# Side-chain swaps in a minibinder against an Lrp/AsnC regulator

The target is an Lrp/AsnC family transcriptional regulator from Eubacteriales, and the binder is an 83-residue miniprotein.

Target sequence: MEELLRLLEKNARMPIEDIAAMLDKTPQEVAAMMDEAAAKGYIRGYEALVDWERAGVNVVEAVIELRVTPHKSCGFDDIGATIAAFDEVDTVLLMSGGYDLQVIIKGRSFQEIALFVAKRLSPLDDVISTATSFVLRAYKRSGRLYEAEETDEREWTML

Starting binder: RRMTIREKAKQAGVEFLEGYIEYLEETGKPPENKSVYLYLLVEDEDGELVPEEVVVEGYDEDDPDALDKVLEEAREALEKLKQ

The binder's first helix lies across the target's F110 to K119 helix and reaches F134 and L136. Its first strand pairs with the target's strand through backbone hydrogen bonds to I128, T130 and T132, with binder loops making contact at either end of the site.

All structures and outcomes here are computed, and none has been confirmed by experiment. Each candidate is compared with the reference, the best design so far. Residues numbered above 100 belong to the target, and the rest are the binder's unless I say otherwise.

## 1. R2G and A9E

R2, in the opening loop, forms a salt bridge with target E53, while A9 in the helix rests on L136. These swaps in the binder greatly weaken predicted binding. G2 makes no lasting contact, and E9 puts a charge against a leucine. Either the lost ion pair or the poorly solvated carboxylate could be responsible.

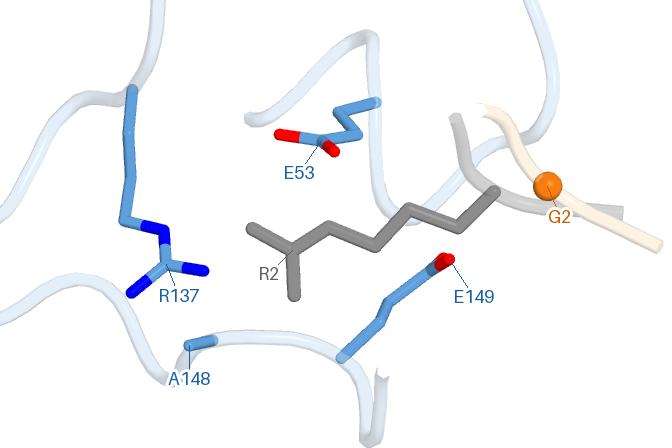
R2G near target E53 and R137, with the old side chain gray, the new one orange and target residues blue. Only one of the repeated predictions is pictured each time, with dashes for its possible hydrogen bonds; only those that persist from model to model count as bonds in the text.

## 2. Q11S and G19Y

In the helix, Q11 touches F110, and G19 only grazes Q111, A114 and L115. With both swaps installed, the binder is predicted to be inferior. S11 still reaches F110, and Y19 meets Q111, but E22 loses its hydrogen bond to Q111. The ring may be crowding the two helices.

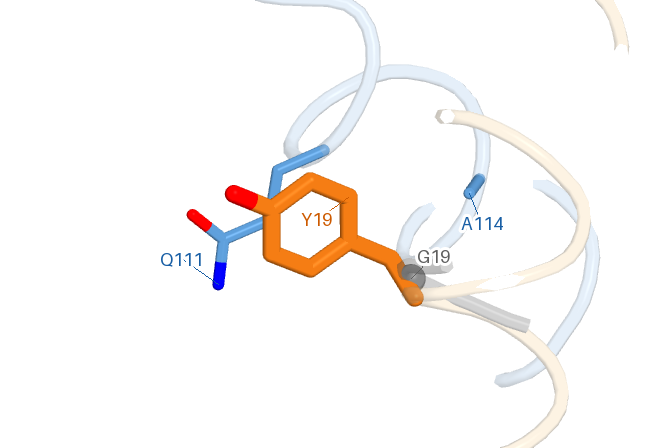
G19Y beside target Q111 and A114.

## 3. E15D and Y23K

Further along that helix, E15 hydrogen-bonds to the backbone of F110, and Y23 lies against A118 and K119. Looking at this pair, the predicted verdict is strongly unfavorable. The shorter D15 loses the hydrogen bond, and K23 gives up A118 while bringing a positive charge near K119. Repulsion plausibly contributes, though the effects cannot be separated.

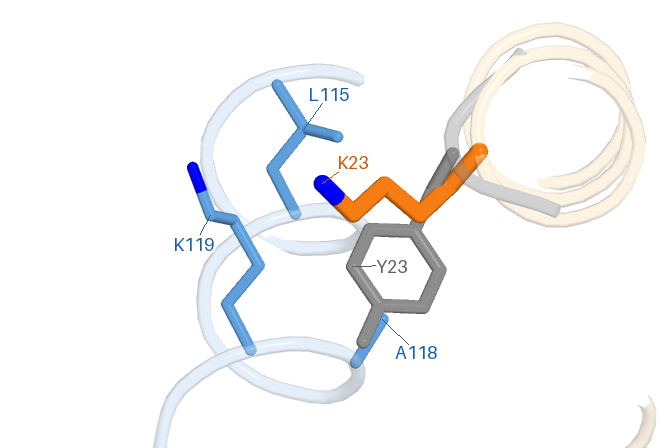
Y23K with target L115, A118 and K119.

## 4. T4W and A12L

T4, in the loop, hardly reaches R137, whereas A12 sits against F110 and F134. Adding these swaps should make binding much weaker, according to the model. It finds no reliable bound arrangement, so there are no new contacts to read. My guess is that leucine overfills the space beside the phenylalanines, but the tryptophan could also be at fault.

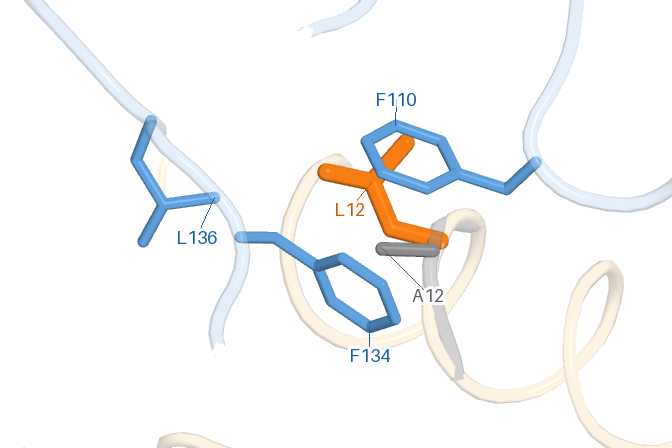
A12L among target F110, F134 and L136.

## 5. I5L and Y23F

I5, early in the helix, touches L136 and R137, and Y23 covers A118 and K119. These swaps leave predicted binding about as is, so the reference stays. L5 keeps only L136, while F23 keeps both partners, suggesting that the tyrosine hydroxyl is dispensable.

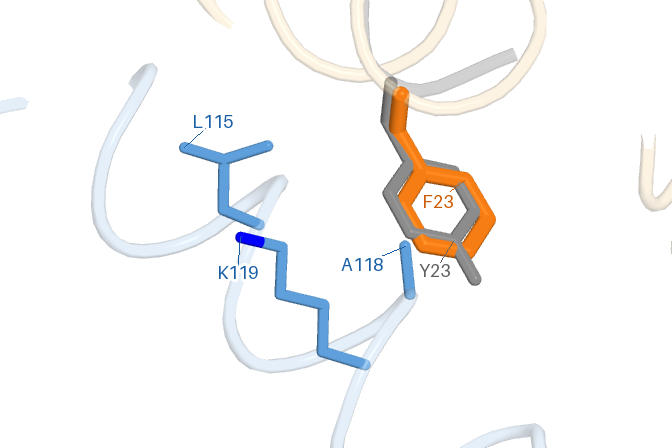
Y23F against target L115, A118 and K119.

## 6. R2K and Y39Q

R2 pairs with target E53, and Y39, on the strand, touches A131 while its backbone bonds to T132. With these swaps installed, the binder is expected to be roughly equivalent. K2 trades the salt bridge for a hydrogen bond to target E53's backbone. Q39 leaves A131 but hydrogen-bonds to S133, so gains and losses may cancel.

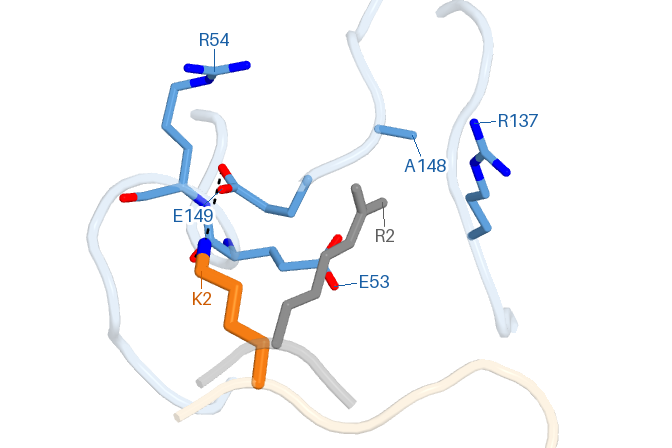
R2K near target E53, R54 and R137.

## 7. G19I and L41W

G19 sits just off the target helix, and L41, on the strand, contacts L136. The predicted verdict on this pair is unfavorable. I19 now touches Q111, A114 and L115, but the bond from E22 to Q111 disappears again, and W41 scarcely reaches L136. Crowding at 19 and poorer packing at 41 are both plausible.

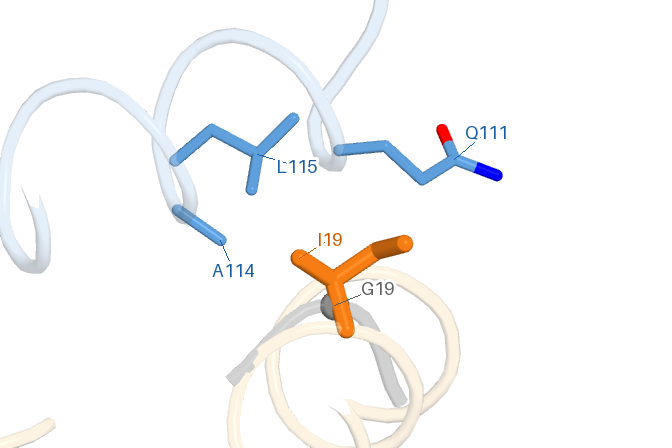
G19I facing target Q111, A114 and L115.

## 8. R2K and G19Y

This candidate replaces the arginine paired with target E53 and the glycine facing Q111. Combining the swaps is predicted to make binding weaker. K2 touches target E53 without a salt bridge, and Y19 lies on Q111, A114 and L115 while E22 again loses its bond. Since R2K appeared tolerated in candidate 6, bulk at 19 is the likelier cause.

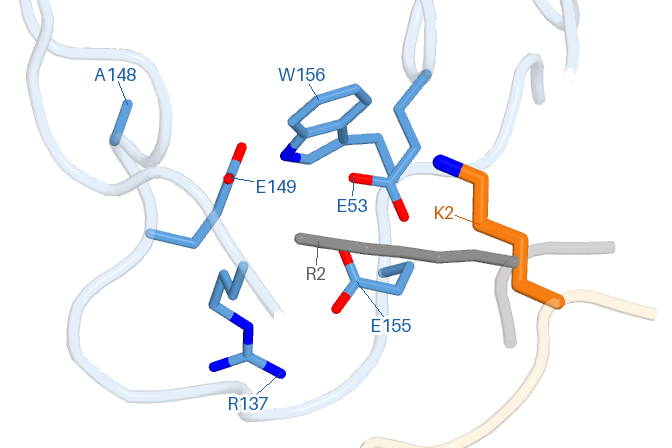
R2K with target E53, R137 and E149.

## 9. K8M and Y37D

K8, in the helix, lies against F110 and L136. Y37 covers S129, T130 and A131, with backbone bonds to T130 and T132. These swaps leave modelled binding essentially unchanged, and neither is kept. M8 holds the same partners, and D37 retains A131 and the strand pairing. The backbone may matter more than the ring at 37.

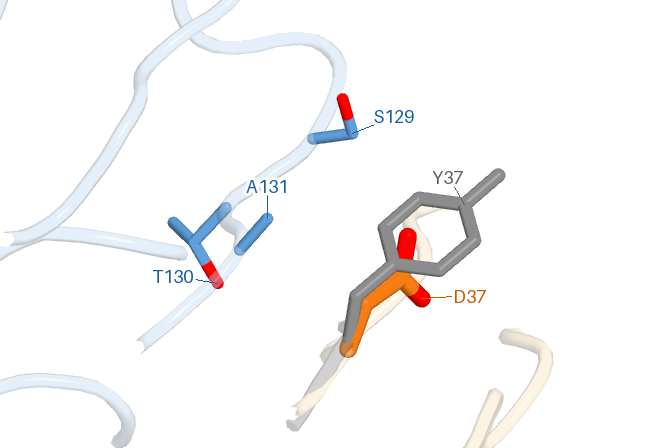
Y37D alongside target S129, T130 and A131.

## 10. K8L and Y39N

K8 contacts F110 and L136, and Y39 contacts A131 beside its backbone link to T132. With both swaps installed, the binder is predicted to be superior, and it becomes the reference. L8 offers the same hydrophobic partners an uncharged side chain. N39 keeps the backbone link and both touches and hydrogen-bonds to S133, while F16 gains I113.

Both swaps make chemical sense, but neither is isolated. The similar M8 and Q39 brought no net gain in their own pairings.

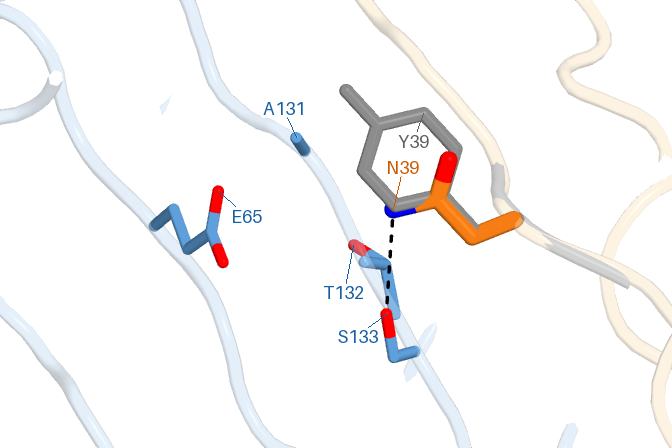
Y39N near target A131, T132 and S133.

## 11. E15T and L38Q

E15 bonds to the backbone of F110, and L38, on the strand, rests on T132 and F134. Here the predicted verdict is strongly unfavorable, and the model cannot place the binder with confidence. Glutamine probably suits the F134 surface poorly, although shortening residue 15 may also contribute.

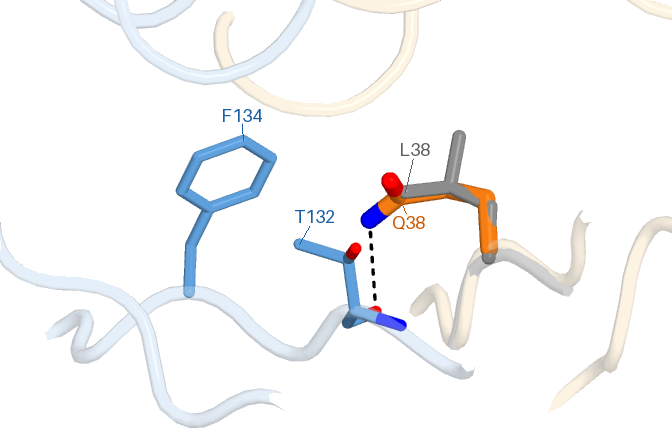
L38Q beside target T132 and F134.

## 12. K34L and V36A

K34, in the loop before the strand, hydrogen-bonds to the backbone of S122, L124 and V127. V36 only brushes S122 and T130. Adding these swaps is expected to make binding weaker. L34 still touches S122 but has no amine to offer those carbonyls, and A36 remains peripheral. The missing hydrogen bonds are the likeliest explanation.

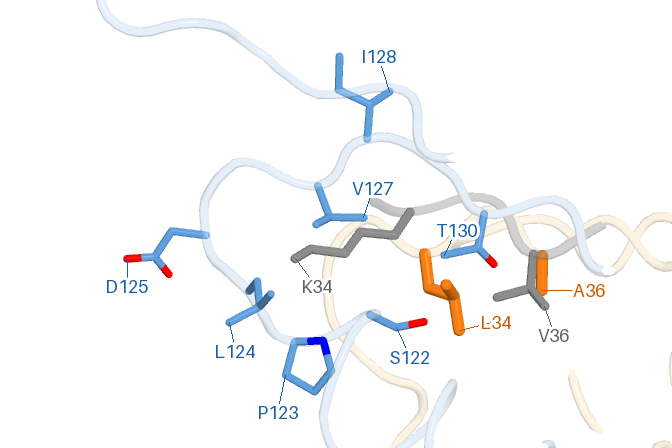
K34L and V36A by target S122, L124, V127 and T130.

## 13. S35T and E73Q

S35 pairs through its backbone with I128 and T130, while E73, in the second helix, has no consistent target contact. These swaps strengthen predicted binding, and both go into the new reference. T35 keeps the pairing, and Q73 stays off the interface. F16 gains V117, and E15 loses its hydrogen bond to F110.

The contacts do not really explain the gain. Threonine's preference for strands may help, as may removing a negative charge.

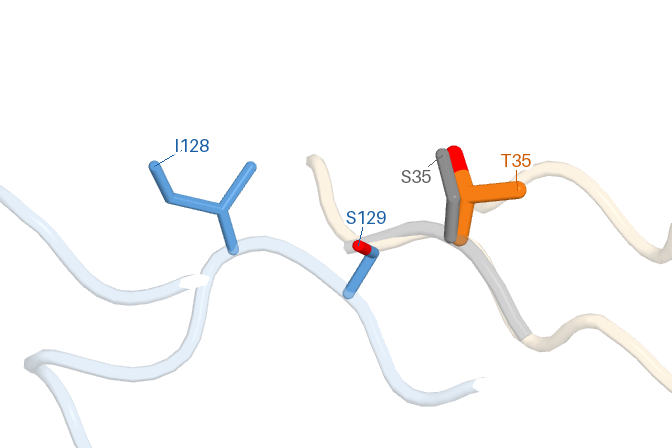
S35T next to target I128 and S129.

## 14. A12Y and N39Q

A12 nestles against F110 and F134, and N39 hydrogen-bonds to S133. With these swaps installed, the binder is predicted to be far inferior. Y12 additionally reaches target V60 and L136, but L8 and Q11 come off F110, and Q39 loses S133. As in candidate 4, a larger residue at 12 may wedge the helix away.

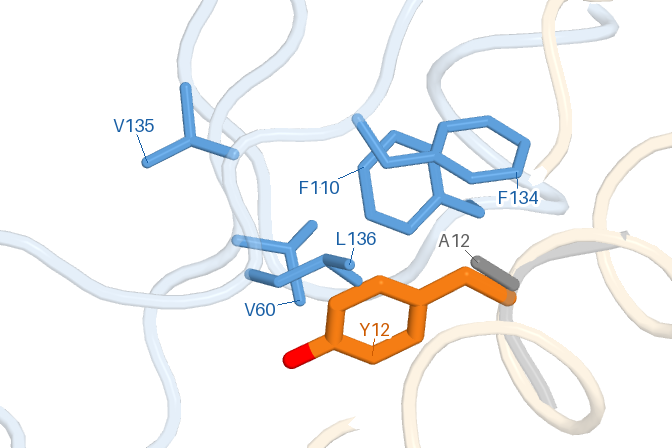
A12Y among target V60, F110, F134 and L136.

## 15. Q11K and G19A

Q11 touches F110, and G19 skims Q111 and A114. The predicted verdict is neutral, so the reference stands. K11 keeps F110, and A19 contacts Q111. A methyl group apparently fits where larger side chains struggle.

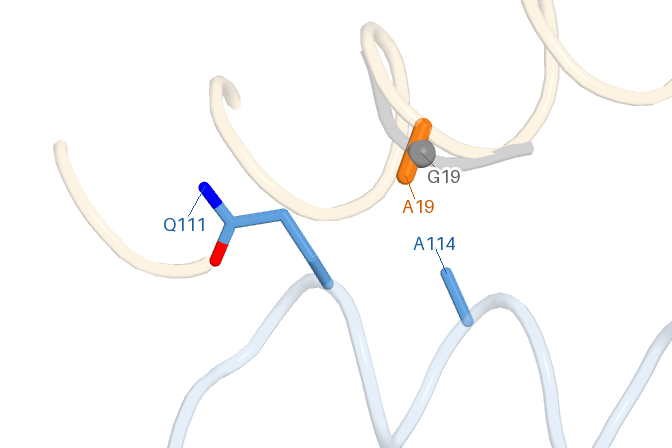
G19A opposite target Q111 and A114.

## 16. Q11K and Y23H

Q11 lies on F110, and Y23 now spans L115, A118 and K119. Making these swaps is expected to leave binding little different, and neither is carried forward. All those contacts survive, suggesting that another flat ring can stand in for tyrosine.

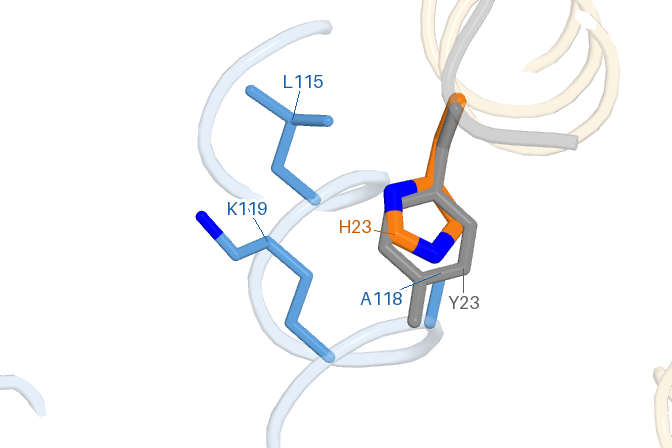
Y23H against target L115, A118 and K119.

## What the predictions favor

The best design is candidate 13, carrying K8L, S35T, Y39N and E73Q. Its interface is confidently modelled, and its predicted binding is far better than the starting design's.

Final binder: RRMTIRELAKQAGVEFLEGYIEYLEETGKPPENKTVYLNLLVEDEDGELVPEEVVVEGYDEDDPDALDKVLEQAREALEKLKQ

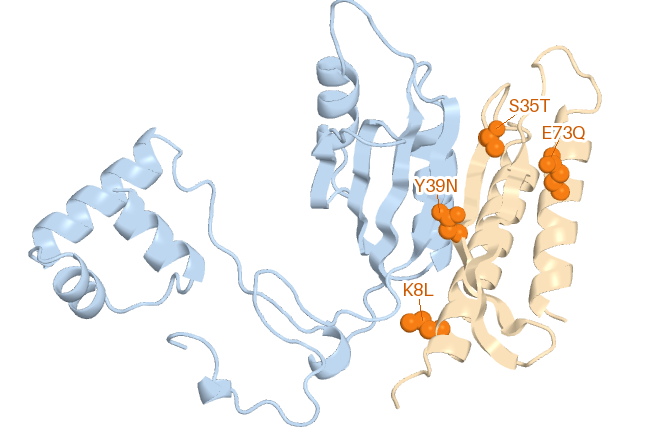
The final complex, with the target pale blue, the binder pale orange and side chains that differ from the start as orange spheres.

Because the swaps come in pairs, preferences at single positions remain inferences. The predictions favor nonpolar side chains on the target's F110, F134 and L136 patch, supplied by L8, A9, A12, F16 and L38. They also favor an intact strand pairing from 35 to 39, with threonine at 35 and asparagine at 39 facing S133. Around the edges, they favor lysine at 34 for the target's backbone carbonyls, a basic residue at 2 near target E53, and a ring at 23. Glutamate at 15 is the cautious choice, although its hydrogen bond seems expendable, while 11 and 37 look more forgiving.

Avoid bulk at 12 and anything much beyond alanine at 19, where extra contacts accompany weaker predicted binding. Be wary too of polar groups at 9 and 38, and of a positive charge at 23 beside the target's K119.